# Refining a minibinder against a Dyadobacter DUF2958 protein

The target was a DUF2958 domain-containing protein from an unclassified Dyadobacter, possibly a single domain of it. Its binding site was built around strands, bordered by loops and helical residues.

Target sequence: MSQMIPQNLIEIMIHNAQEVQNDLGKDHSPVVKLHSKYGRAIWLLSELDPVNNIAFGLCDLGQGKPELSYVSLTDLASIKHARLKVPMVEADPGFDGKYPMSIYLKAAKAAGRVVEDDAVLLKV

Starting binder, 75 residues: MAKEIIEVRIAALLRFVADLGGSEEDFERYREKFRRLLESLRSSGSPLSDEDFEELKRFFQEVLEAARRRRAERQ

Backbone model:
Amino acid sequence: MSQMIPQNLIEIMIHNAQEVQNDLGKDHSPVVKLHSKYGRAIWLLSELDPVNNIAFGLCDLGQGKPELSYVSLTDLASIKHARLKVPMVEADPGFDGKYPMSIYLKAAKAAGRVVEDDAVLLKV
Amino acid sequence: MAKEIIEVRIAALLRFVADLGGSEEDFERYREKFRRLLESLRSSGSPLSDEDFEELKRFFQEVLEAARRRRAERQ
Repeated sequence: MSQMIPQNLIEIMIHNAQEVQNDLGKDHSPVVKLHSKYGRAIWLLSELDPVNNIAFGLCDLGQGKPELSYVSLTDLASIKHARLKVPMVEADPGFDGKYPMSIYLKAAKAAGRVVEDDAVLLKV
Repeated sequence: MAKEIIEVRIAALLRFVADLGGSEEDFERYREKFRRLLESLRSSGSPLSDEDFEELKRFFQEVLEAARRRRAERQ
């Protein structure tokens, strides 16, 4: 079974989660972007607790209410197309989280959706 | 900014724990404790003290352990 998130990015997110446990205000950049292949959902994740695969990041389910959330990576990986039986959620290998998560959050709340445009994010 | 991130992070974790189900008594205990911590944070007006950070850290770890347990129970 192929892994939804590359192992090197998983290790970065685990490290980030460890730092947060000692510094709750730590403002990491997103490490990985996940998206729904057949919907509008986007997840920008920065942290992973490997005990039961609990991830953290900016979650936009396509309903105009982007927010920071904890999510189960096990649950995301288990979402399959009802007919095709393929995974619904996949990583975007070209994503580069250049800004702190707080910048992405502020821009997303203003726009009602995840914003990735550098011109917008630089002015937040 | 740091206070806002801490508040949002802990609130997000509590929502995750609530969505997993489990003991309502434990969840209500966590919600009440969080409410009191937020009141303390908002009333201080100052940068967080080391003691405040440690209390928030202990609370976060307690809720995280609850999330780990509830997630395991659903498997």

Nothing was tested at the bench: all structures and effects on binding were computed.

The binder's first helix lay across target strand residues E67 to V71 and reached the loop from L24 to D27. Its third helix ran from target Q21 past D49 to D75.

## The third helix and its neighbors

R68P was predicted to loosen the binder's hold relative to the starting design. This third-helix arginine had formed a salt bridge with target D49, rested against V51 and shared a backbone hydrogen bond with N52. Proline, which is uncharged and tends to disrupt helices, kept no lasting contact.

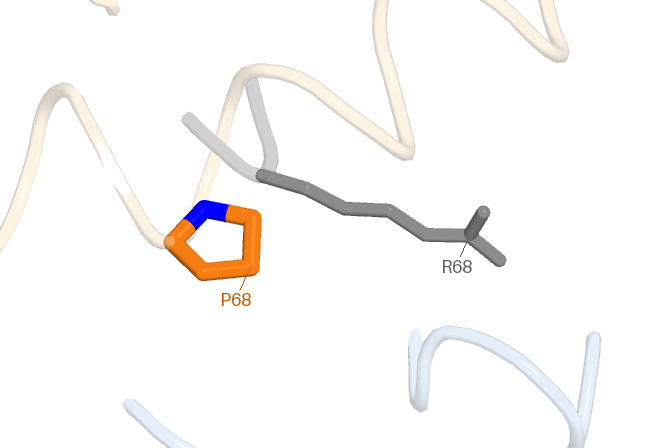
R68P, with the old side chain gray and the new one orange; target residues, blue in close-ups, are too distant to be drawn here. Dashes in these pictures mark polar contacts in a single prediction; the text counts only contacts that most of the models share.

The F60W variant was modelled to grip less tightly. Tryptophan kept this third-helix position's contact with target L24 and added Y70, but binder R9 lost Y70 and binder F16 lost target V71. The larger ring may have crowded the first helix.

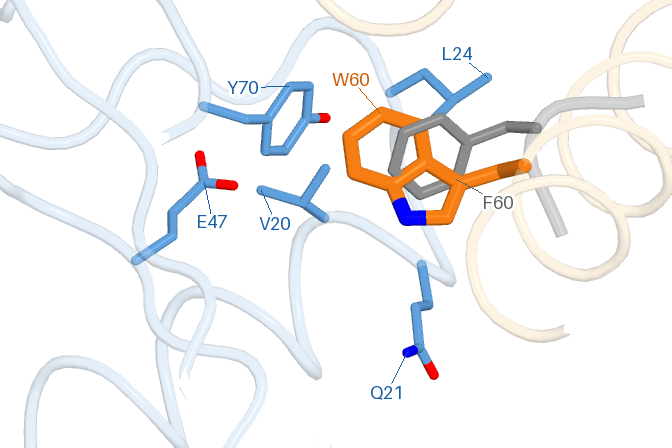
F60W with target V20, Q21, L24, E47 and Y70.

V8R+R9L+F60R likely lost on binding. In the first helix, binder R9 had bridged to target E47, hydrogen-bonded to the backbone of L24 and K26, and leaned on V20, F56 and Y70. Leucine merely touched L24 and Y70, while binder R60 took over the salt bridge. Binder R8 came near the like charge of target K109. Either the missing hydrogen bonds or repulsion could have contributed.

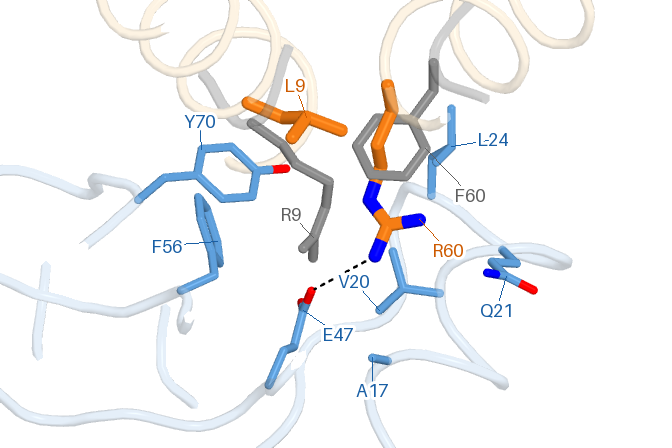
R9L and F60R with target V20, L24, E47, F56 and Y70.

L64I sent predicted binding sharply down. The third-helix leucine had nestled against target Q21, whereas isoleucine only grazed D49, and binder R68 lost its hydrogen bond to target N52. Branching close to the backbone may have fitted poorly here.

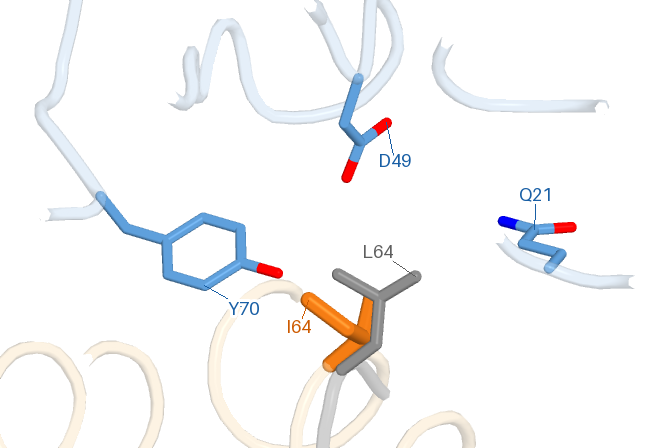
L64I with target Q21, D49 and Y70.

With L56M, recognition was expected to deteriorate greatly. Methionine turned a glancing contact with target L24 into a fuller one, but farther along the third helix, binder R68 lost its bonds to target D49 and N52, and binder R71 left N52. The local gain apparently cost more elsewhere.

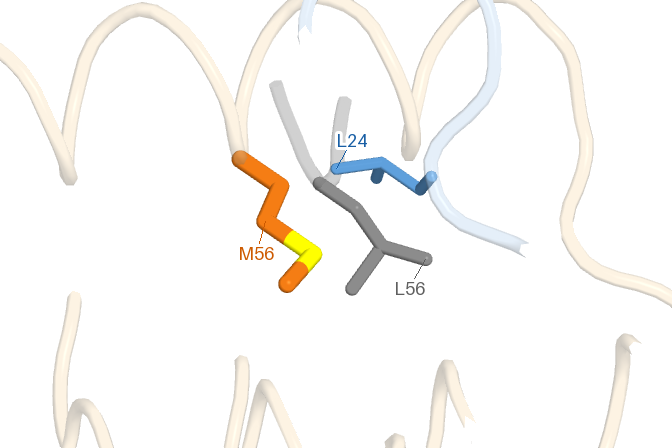
L56M with target L24.

## A loop and the interface helices

Computed binding after S23D was better than that of the starting design. Neither serine nor aspartate at this binder loop position touched the target steadily, so the contacts offered no explanation. This variant became the best design so far.

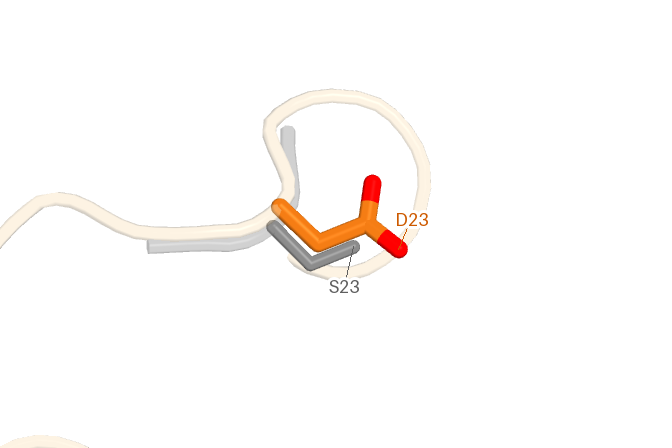
S23D, with no target residue near enough to draw.

R68G left the modelled hold much looser than in the best design so far. Glycine only brushed target N52, giving up the D49 salt bridge and the V51 contact. As with proline, removing the long, positive side chain seemed costly.

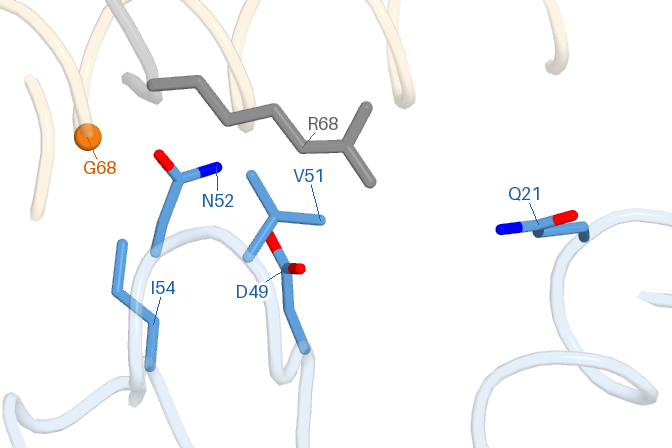
R68G with target D49, V51 and N52.

The F16M variant was predicted to grip far less tightly. The first-helix phenylalanine had covered target I54, Y70 and V71, but methionine reached only Y70. With these neighbors, the flexible chain apparently covered the hydrophobic patch less well than the ring.

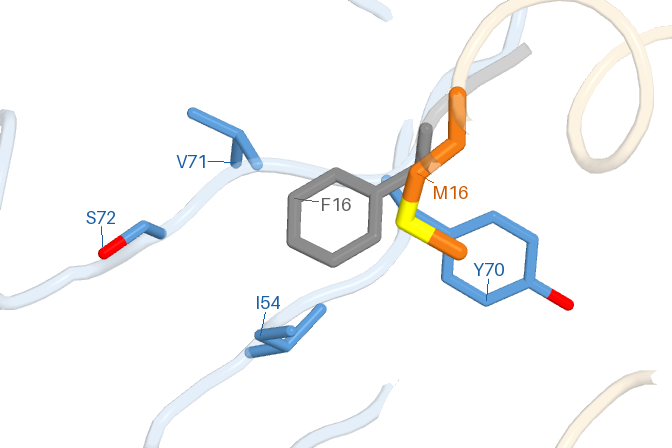
F16M with target I54, Y70, V71 and S72.

R9D likely lost heavily on binding. The complex could no longer be placed reliably, so its contacts were unknown. Aspartate is short and would bring a negative charge toward target E47. Like leucine, it cannot donate arginine's side-chain hydrogen bonds.

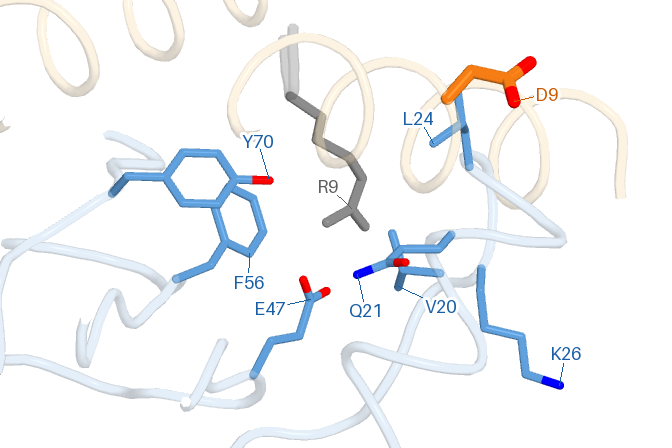
R9D laid onto the earlier pose, with target V20, L24, K26, E47, F56 and Y70.

L64R brought computed binding down, though less than isoleucine had. Arginine preserved leucine's contact with target Q21, which might account for the smaller penalty, but the contacts did not explain the loss itself.

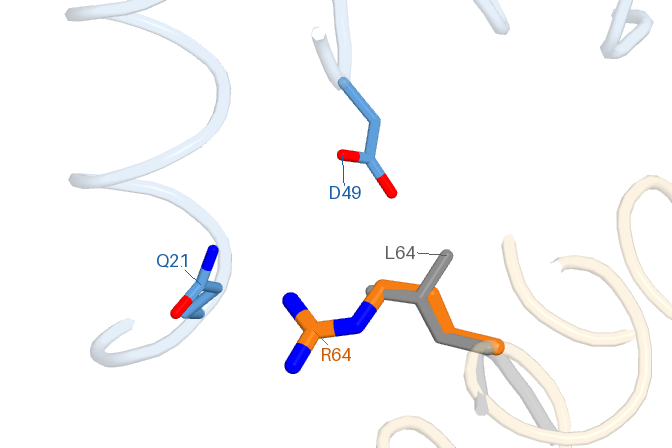
L64R with target Q21 and D49.

With R68Q, recognition was expected to deteriorate markedly. Glutamine lay against target N52 but held neither D49 nor V51. Because glutamine suits helices, this suggested that all three replacements here suffered from losing arginine's charge and reach.

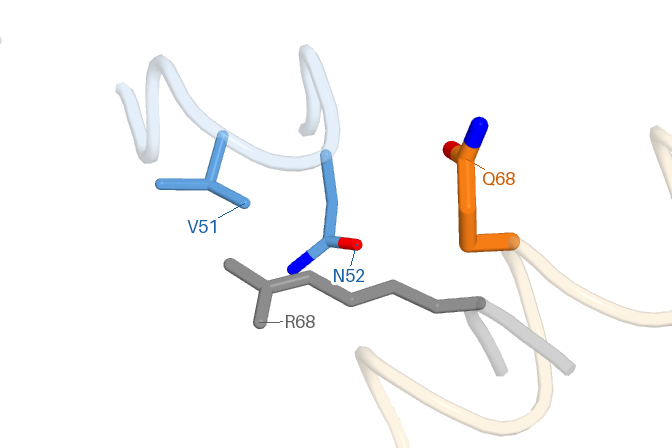
R68Q with target V51 and N52.

## The second helix and the strand-facing surface

Predicted binding after D26E was better than that of the best design so far. This second-helix binder position had no steady target contact before or after. Glutamate generally favors helices more than aspartate, so it may have steadied the fold. D26E was carried forward with S23D.

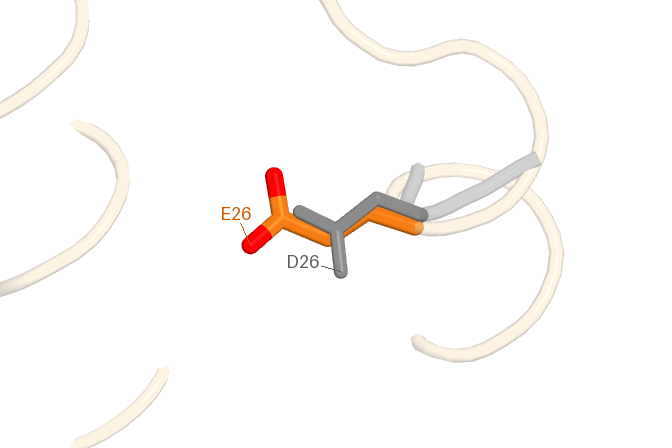
D26E, with no target residue near enough to draw.

F16M+F53R+R71L tightened the modelled hold. This time binder M16 touched target I54, Y70, V71 and S72. In the third helix, binder position 53 stayed off the target. Binder L71 gave up arginine's bonds to target S72 and D75, kept N52 and gained I54, while binder R74 picked up the D75 salt bridge. Binder R9 also gained a hydrogen bond to target Y70.

Methionine and leucine may have complemented each other around target I54, since F16M alone had fared badly, but no single replacement could be credited. All three were carried forward.

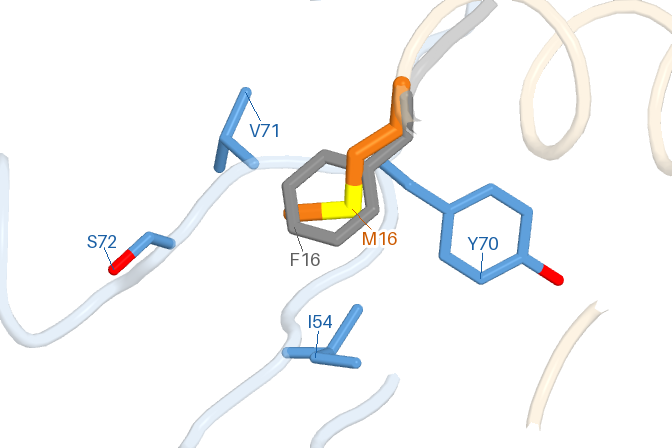
F16M with target I54, Y70, V71 and S72.

## The binder's periphery

The I5T+A18G+R35E variant was predicted to grip about as tightly as the best design so far. Near the start of the first helix, threonine kept isoleucine's contact with target G25 but lost D27. Binder positions 18 and 35, in the first and second helices, made no lasting target contact in either form. The set was not kept.

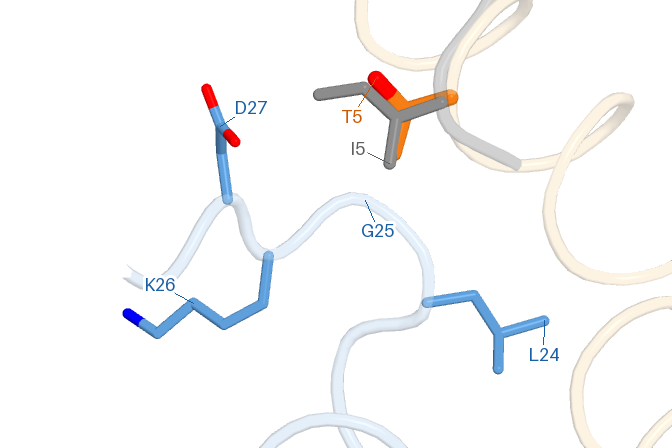
I5T from the combined variant, with target L24, G25, K26 and D27.

I5T alone likely tied on binding and was also left behind. Again the smaller side chain reached target G25 but not D27, suggesting that the D27 contact mattered little.

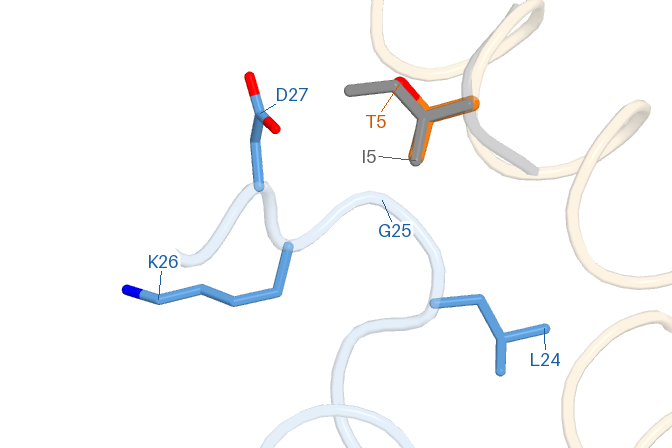
I5T alone, with target L24, G25, K26 and D27.

P47E on the binder left computed binding essentially flat and was not adopted. Neither proline nor glutamate engaged the target from this loop. Binder R68 regained a backbone hydrogen bond to target N52, without evident benefit.

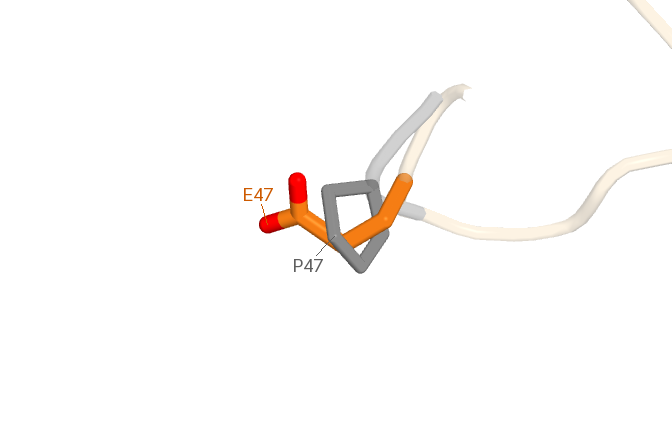
P47E, with no target residue near enough to draw.

## Around target Y70

With L13F, recognition was expected to deteriorate sharply. Phenylalanine, like leucine, touched target Y70 from the first helix. However, binder R9 lost its hydrogen bond to that tyrosine, and binder M16 lost target V71 and S72. The ring probably disturbed its neighbors' fit.

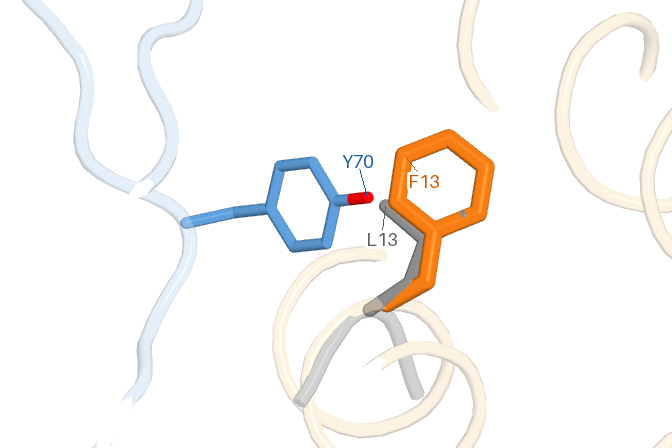
L13F with target Y70.

Predicted binding after A12Y+A67R+A72G was far worse than that of the best design so far. Binder A12 had sat against target S69 and Y70; tyrosine instead touched I54 and Y70 and hydrogen-bonded to N52. In the third helix, binder R67 traded alanine's faint contact with target I54 for a D49 salt bridge and contact with V51, while binder G72 lost a slight touch on target N52.

The pose shifted, and binder I5 and I6 lost target G25 and L24, respectively. Added bulk may have displaced the first helix, although the replacements' effects could not be separated.

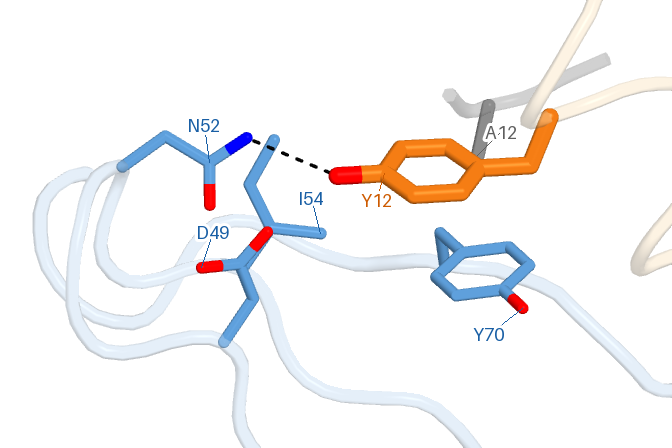
A12Y with target D49, N52, I54 and Y70.

## The resulting interface

The best design overall carried F16M+S23D+D26E+F53R+R71L. It was predicted to bind far better than the start, with a confidently modelled interface.

Final binder: MAKEIIEVRIAALLRMVADLGGDEEEFERYREKFRRLLESLRSSGSPLSDEDREELKRFFQEVLEAARRRLAERQ

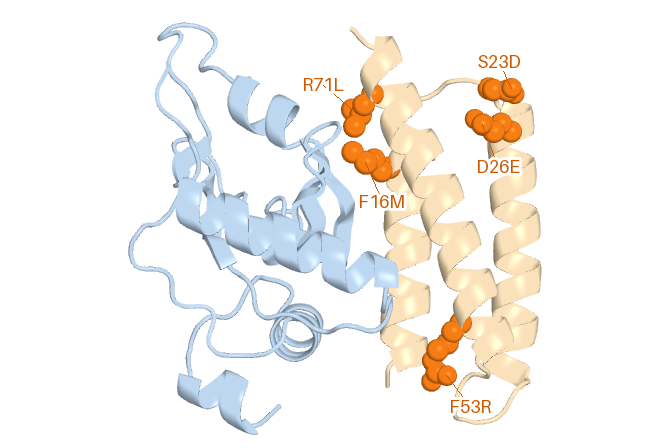
The final complex, with the target pale blue, the binder pale orange and the changed side chains as orange spheres.

The predictions favored arginine at binder positions 9 and 68, paired with target E47 and D49, with R9 also hydrogen-bonding to the target's loop backbone and Y70. Binder R15 and R74 supplied salt bridges to target E67 and D75, though neither was varied.

Around target Y70 and L24, the favored binder side chains were hydrophobic and closely fitted: A12, L13, L56 and F60. Leucine was also preferred at binder position 64. Methionine at position 16, over the target's I54 patch, was favored only alongside F53R+R71L. Binder position 5 tolerated threonine, and D23 and E26 helped without steady target contact.

The predictions argued against removing either anchoring arginine, adding bulk beside target Y70, or gaining one contact at the expense of its neighbors.